User: Which surface of UPF0102 protein KDK36_16660, from a Leptospiraceae bacterium, does this 89-residue minibinder cover?

Target: MSTTSAGKEGEVLAVQYLLQLGHSVLEQNFRNKTGEIDIISLKEGTIFFVEVKTWQKNFIHPLESFTNSKMNKMRNLAGYFFYKKNWKERDYLVSFCLIFINRGEVEFHKDLF

Starting binder: KLSPEQKLEKNAYKIVGEINYIARSKKDPKSVDPEKILKKNGVSSIEDYELIVERFQRIVDNFGEADPNWEGMKYLLKRLKELLEEAKQ

Folding the sequences together gives this model.
Amino acid sequence: MSTTSAGKEGEVLAVQYLLQLGHSVLEQNFRNKTGEIDIISLKEGTIFFVEVKTWQKNFIHPLESFTNSKMNKMRNLAGYFFYKKNWKERDYLVSFCLIFINRGEVEFHKDLF
Amino acid sequence: KLSPEQKLEKNAYKIVGEINYIARSKKDPKSVDPEKILKKNGVSSIEDYELIVERFQRIVDNFGEADPNWEGMKYLLKRLKELLEEAKQ
Repeated sequence: MSTTSAGKEGEVLAVQYLLQLGHSVLEQNFRNKTGEIDIISLKEGTIFFVEVKTWQKNFIHPLESFTNSKMNKMRNLAGYFFYKKNWKERDYLVSFCLIFINRGEVEFHKDLF
Repeated sequence: KLSPEQKLEKNAYKIVGEINYIARSKKDPKSVDPEKILKKNGVSSIEDYELIVERFQRIVDNFGEADPNWEGMKYLLKRLKELLEEAKQ
């Protein structure tokens, strides 16, 4: 769970945004020893693994956080999620995503990898 | 649980994910040969090519110019579109 006020507010906005789009939120702050996925949601047979970033004054482009190292960690966490749920990954479409909270506006970047 | 159409999408997503991952681990994305990856995965129908191009196009569009790999991703998208056109002939 985020320990900053801006981070907590960003995740609340991201959850609300996904709910308004018809997603079911399955997990928040899903983690293992190697990392964390901020939100996991489901809509129409697709499971969305979502990183949430909130704008800051010294803005670093949010997509720079999707290095190969980050993508591998998210893929491993997705596998761990399916294992923990006893769900078959082959039964779902999967999308790895960024939600960027840009001073109150929500940008939803789906299908990043 | 997936429909036959969704199963085709899932396979396309897997292949695109492989291409995307390899492209982002290379200094020169032109060294990536997407045709070999498509053949390895048994891609043969126009529908398969279309789904792969459509999915890869979405990745390029969703990252946009902010992508550190923008030029490489555009190059690979162009290559995939060329392969689709070749398959239609």

Reply: It covers three stretches of the target, His61 to Asn72, Glu89 to Leu93 and His109 to Leu112, mainly using its first and third helices. All structures and binding effects here are computed, not measured.

User: State whether phenylalanine in place of the binder's Tyr13, with glycine in place of Phe63, is favourable or unfavourable for binding.

Reply: Unfavourable, by prediction. Tyr13 originally rests on target Leu93, and Phe63 on target Leu63, Phe66 and Leu112. The variant cannot be placed reliably. Glycine plausibly leaves that hydrophobic patch uncovered, though the two substitutions are not separated.

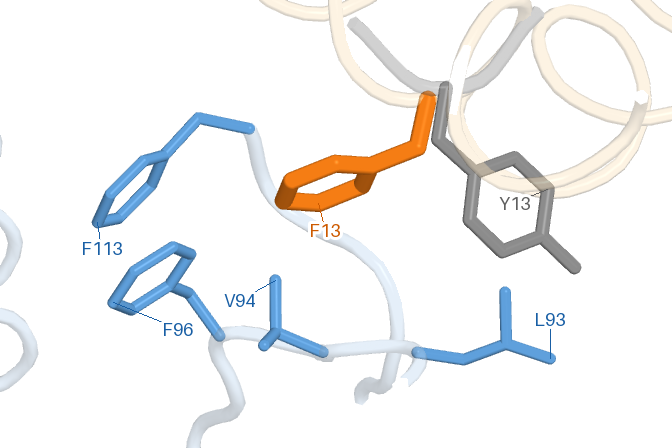
Phenylalanine in place of Tyr13 near target Leu93 and Val94, with the old side chain gray, the new one orange and target residues blue. Throughout, dashed lines are the polar contacts of just the one model drawn; the text counts only contacts that most of the models share.

User: Does glutamine in place of Ser25 strengthen or weaken the complex?

Reply: It is predicted to weaken it. Ser25, in helix 1, only grazes target Asn68. With glutamine the binding arrangement becomes uncertain, which so marginal a contact hardly explains.

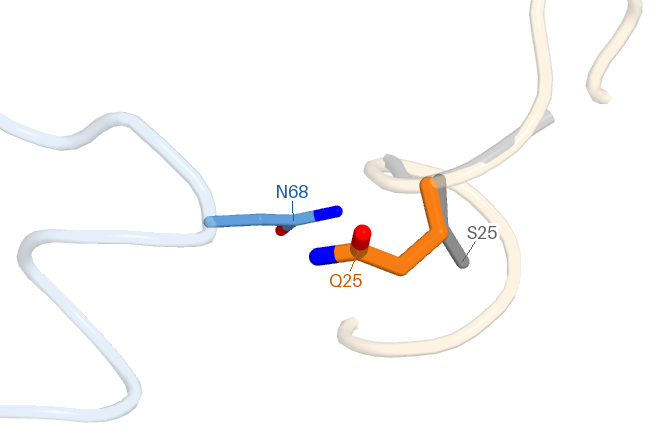
Glutamine in place of Ser25, beside target Asn68.

User: Would tryptophan in place of Phe63 make a stronger or a weaker candidate?

Reply: Stronger, the model suggests, and this design becomes the current lead. From helix 3, tryptophan keeps the packing against target Leu63, Phe66 and Leu112, reaches target Met71, and hydrogen-bonds to the Leu112 backbone. Its larger ring probably fills the patch better, while offering an NH donor that phenylalanine lacks.

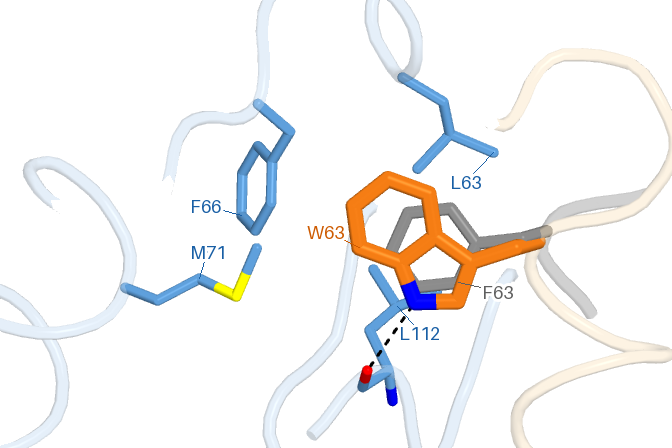
Tryptophan in place of Phe63, among target Leu63, Phe66, Met71 and Leu112.

User: How would you characterise the impact of methionine in place of Leu2 on the bound state?

Reply: The modelled bound state is greatly destabilised. Either side chain at this loop position lies against target Asp91 and Tyr92, and binder Tyr13 even gains a hydrogen bond to the target's Val94 backbone. The contacts do not explain the drop.

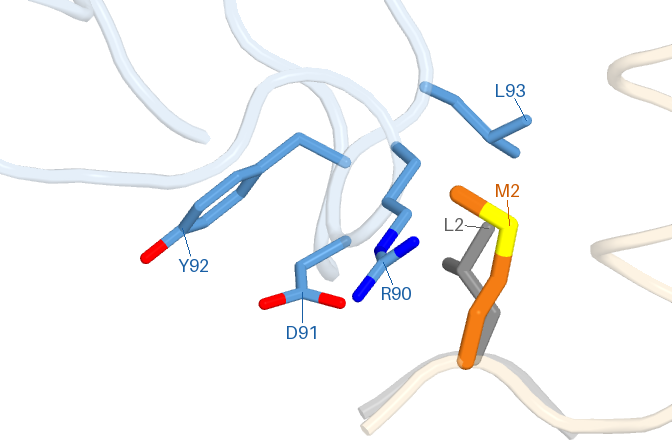
Methionine in place of Leu2, near target Asp91 and Tyr92.

User: Label lysine in place of Tyr21 as gain, loss or neutral for binding.

Reply: Neutral in the prediction, so the current lead stays. This helix 1 position trades packing on target Asn68 for target Arg75. Binder Arg24 gains a backbone hydrogen bond to target Asn68, while binder Ser25, Arg55 and Asn62 lose contacts. The changes may roughly cancel.

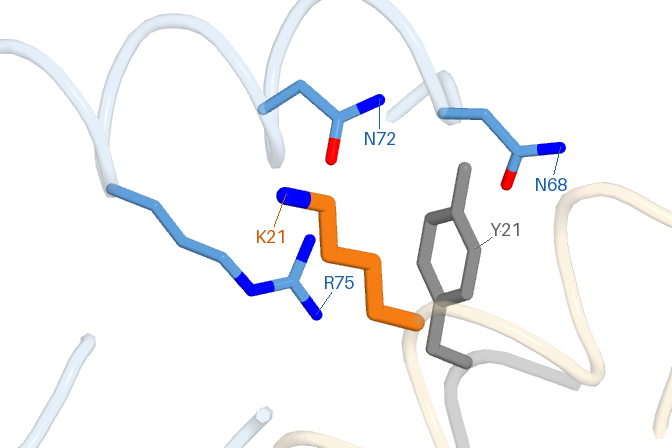
Lysine in place of Tyr21, with target Asn68, Asn72 and Arg75.

User: In the model, does isoleucine in place of Gln6 tighten or loosen the complex?

Reply: It loosens the modelled complex. Gln6, in helix 1, brushes target Leu93, whereas isoleucine finds no lasting partner. Binder Leu2 also loses its packing on target Tyr92, and binder Lys10 on target Arg90, suggesting that this end sits less snugly.

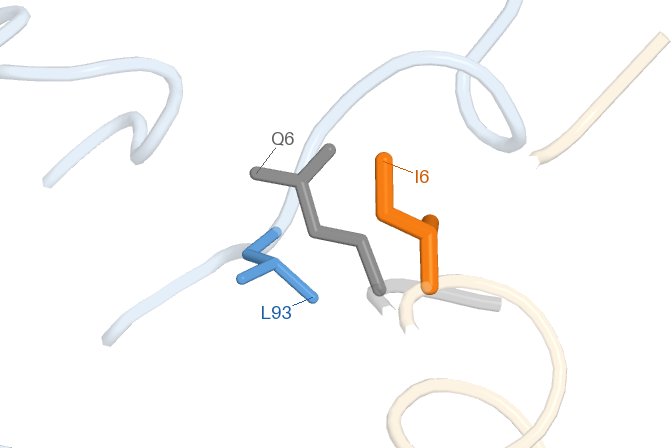
Isoleucine in place of Gln6, near target Leu93.

User: Is lysine in place of both Trp63 and Ala66 favourable or unfavourable?

Reply: It is computed to be unfavourable. Tryptophan's contacts give way to a hydrogen bond from Lys63 to the target's Phe66 backbone. Loop position 66 exchanges packing on target His61 and Leu63 for a salt bridge with target Glu64. The new polar contacts apparently cannot repay the lost hydrophobic cover.

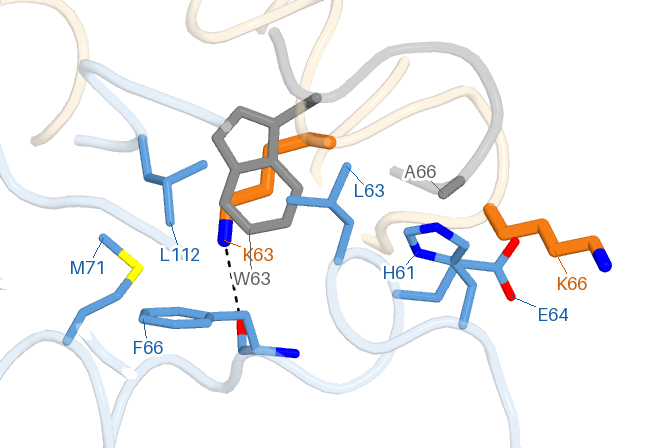
Lysine in place of Trp63 and Ala66, with target His61, Leu63, Glu64 and Phe66.

User: Does serine in place of Ile59, with valine in place of Ala66, strengthen or weaken the complex?

Reply: It strengthens the predicted complex, and both substitutions join the current lead. Ile59, in helix 3, only skims target Asp111 to Phe113, but serine hydrogen-bonds to the target's Leu112 backbone. Valine keeps alanine's partners, target His61 and Leu63, and offers more nonpolar surface. Binder Asn20 also settles against target Phe113. Either substitution could be responsible.

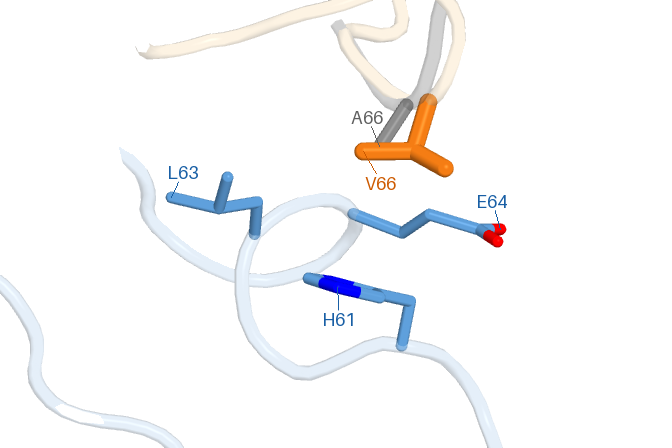
Valine in place of Ala66, beside target His61, Leu63 and Glu64.

User: Would histidine in place of Leu2, with glutamate in place of Tyr13, make a stronger or a weaker candidate?

Reply: Stronger, by prediction, and both carry forward. His2 gives up leucine's contact with target Tyr92 but adds a hydrogen bond to target Asp91. Glu13 lies against target Leu93 and Val94, as tyrosine does, and also hydrogen-bonds to the Val94 backbone, as binder Arg55 now does. These polar links may explain the pair's advantage.

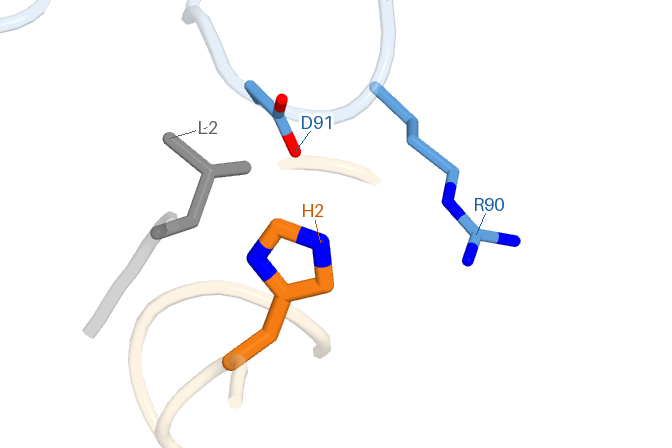
Histidine in place of Leu2, near target Arg90 and Asp91.

User: How does valine in place of Lys10, with leucine in place of Asn62, affect the bound state?

Reply: The computed bound state is severely destabilised. In the current lead, Lys10 hydrogen-bonds to the target backbone at Glu89 and Tyr92, and Asn62 at Lys110. Nonpolar side chains cannot make such bonds, which may be why no dependable arrangement emerges.

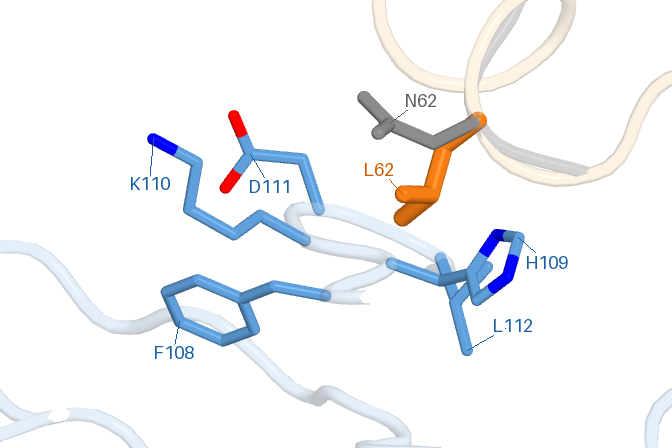
Leucine in place of Asn62, with target His109, Lys110 and Asp111.

User: Is tyrosine in place of Asn20 a gain, a loss or neutral?

Reply: A large predicted loss. Asn20, in helix 1, sits against target Phe113, and the variant has no well-defined position on the target. There may be too little room for an aromatic ring.

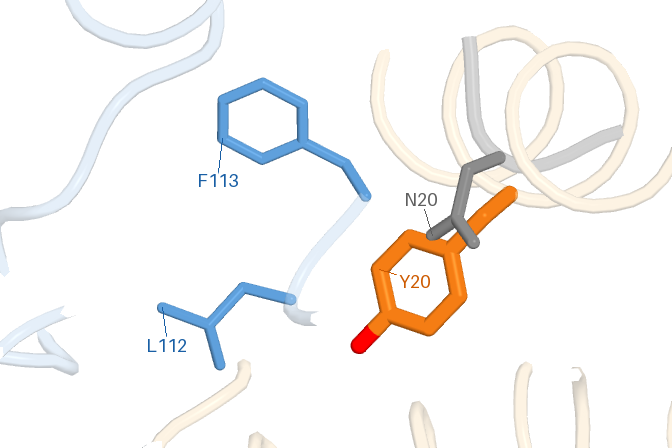
Tyrosine in place of Asn20, beside target Leu112 and Phe113.

User: Does methionine in place of Arg24 tighten or loosen the modelled complex?

Reply: It loosens it greatly in the model. Arg24 leans on target Met71, and its backbone hydrogen-bonds to target Asn68. Methionine could in principle do both, yet its docking is uncertain, so arginine's charge or reach may matter.

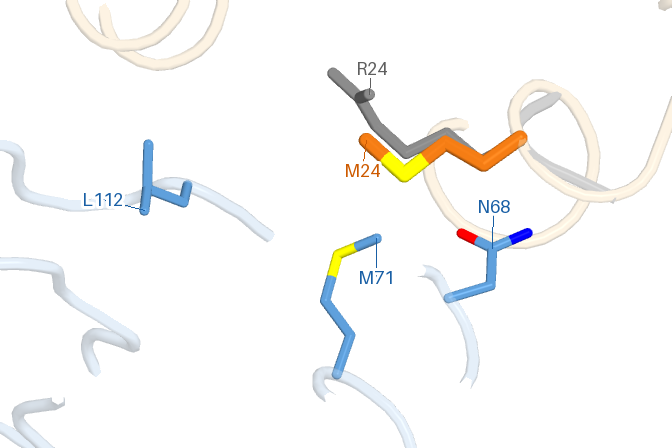
Methionine in place of Arg24, near target Asn68 and Met71.

User: State whether phenylalanine in place of Asn20, with lysine in place of Ser59, is favourable or unfavourable.

Reply: It is expected to be highly unfavourable. Asn20 touches target Phe113, and Ser59 hydrogen-bonds to the target backbone at Asp111 and Leu112. The variant yields no trustworthy complex. Both replacements are larger and could crowd the end of the target chain.

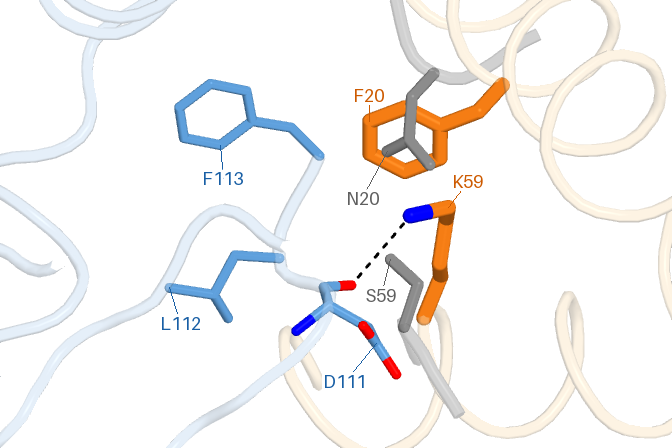
Phenylalanine in place of Asn20 and lysine in place of Ser59, with target Asp111, Leu112 and Phe113.

User: Does tyrosine in place of Glu13, with glutamine in place of Tyr21, strengthen or weaken the complex?

Reply: It sharply weakens the predicted complex. Glu13 bonds to the target's Val94 backbone and Tyr21 now rests on target Arg75, while their replacements cannot be located reliably. Earlier leads accommodate Tyr13, so glutamine or the changed context may be responsible.

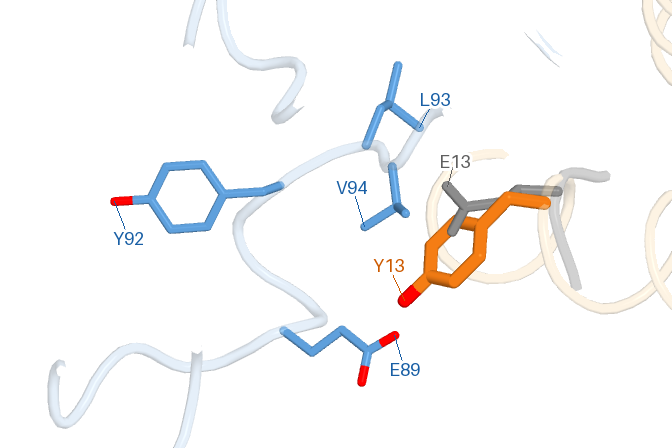
Tyrosine in place of Glu13, near target Leu93 and Val94.

User: Would isoleucine in place of Tyr21 make a stronger or a weaker candidate?

Reply: Stronger, according to the model, making this design the current lead. Isoleucine retains the contact with target Arg75 and adds target Met71, which binder Trp63 and Arg24 also touch. Its branched side chain probably extends that hydrophobic cluster.

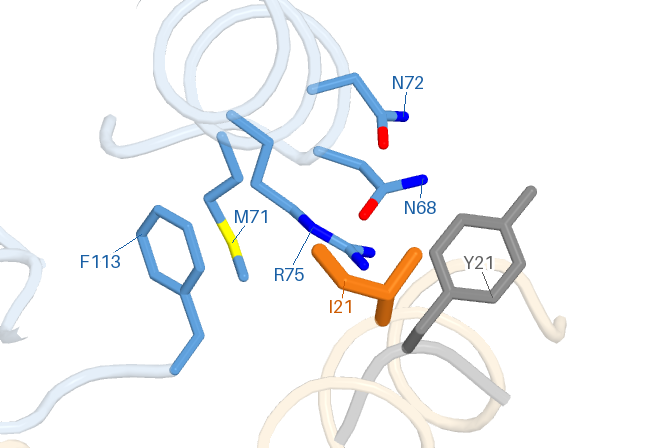
Isoleucine in place of Tyr21, with target Met71 and Arg75.

User: How would you characterise the impact of aspartate in place of Val66?

Reply: The predicted bound state is strongly destabilised. Valine covers target His61 and Leu63, whereas the variant finds no convincing fit. Stripping water from a carboxylate beside a leucine is probably costly.

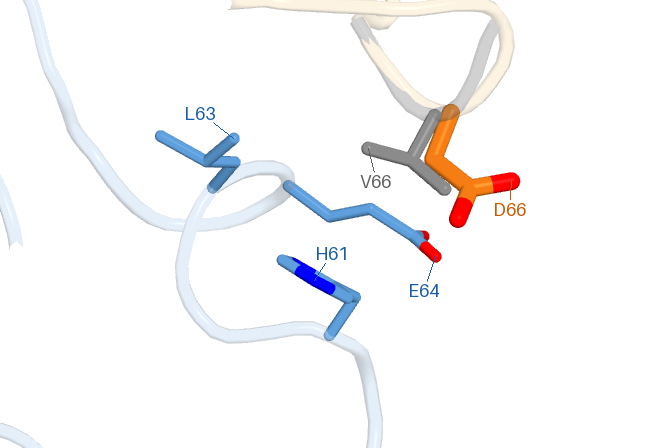
Aspartate in place of Val66, near target His61, Leu63 and Glu64.

User: Label tyrosine in place of Arg24, with aspartate in place of Val66, as gain, loss or neutral.

Reply: A large computed loss. Arg24 meets target Met71 and Val66 meets target His61 and Leu63, but the variant's contacts are unresolved. Aspartate alone is already very damaging in the model, so tyrosine's share is unknown.

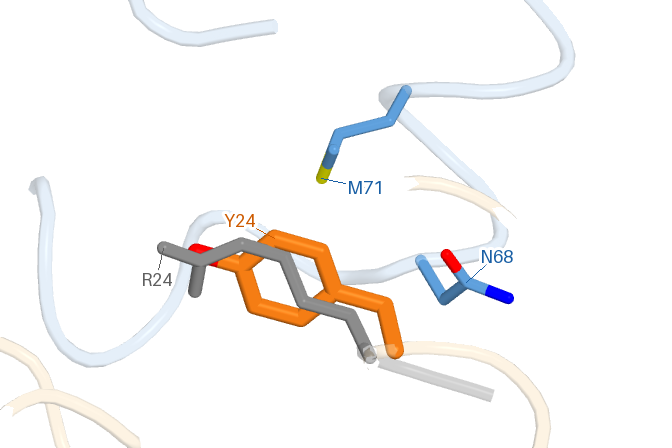
Tyrosine in place of Arg24, beside target Asn68 and Met71.

User: Which design is best overall, and what does this target want from a binder?

Reply: The best carries His2, Glu13, Ile21, Ser59, Trp63 and Val66. It is predicted to bind far better than the start, with a confidently modelled interface.

Final binder: KHSPEQKLEKNAEKIVGEINIIARSKKDPKSVDPEKILKKNGVSSIEDYELIVERFQRSVDNWGEVDPNWEGMKYLLKRLKELLEEAKQ

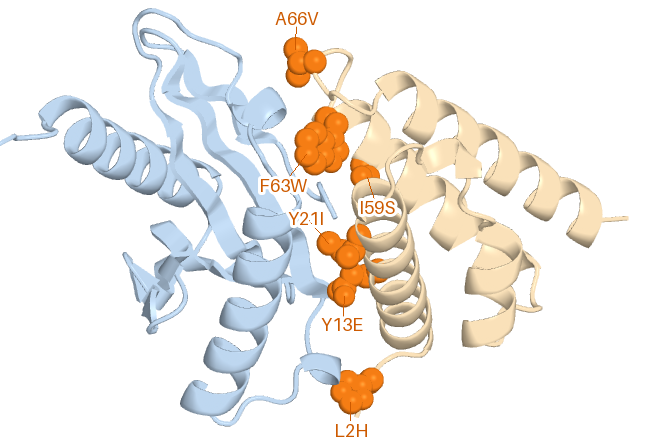
The final complex, with the target pale blue, the binder pale orange and side chains that differ from the start as orange spheres.

The predictions favour hydrophobic cover over target Leu63, Phe66, Met71 and Leu112, provided by tryptophan at binder position 63 and branched nonpolar residues at 21 and 66.

Around that patch, they favour polar side chains that hydrogen-bond to exposed target backbone: binder Lys10, Glu13 and Arg55 along target Glu89 to Val94, and binder Ser59 and Asn62 along target Lys110 to Leu112. Binder Arg55 and Arg58 pair with target Asp111, and binder His2 with target Asp91. The gains at positions 2, 13, 59 and 66 come from paired substitutions, so individual credit is uncertain.

They also favour keeping binder Gln6, Asn20, Arg24 and Ser25, and avoiding methionine at 2, aromatic bulk at 20, aspartate at 66 and, judging from paired substitutions, loss of the ring at 63.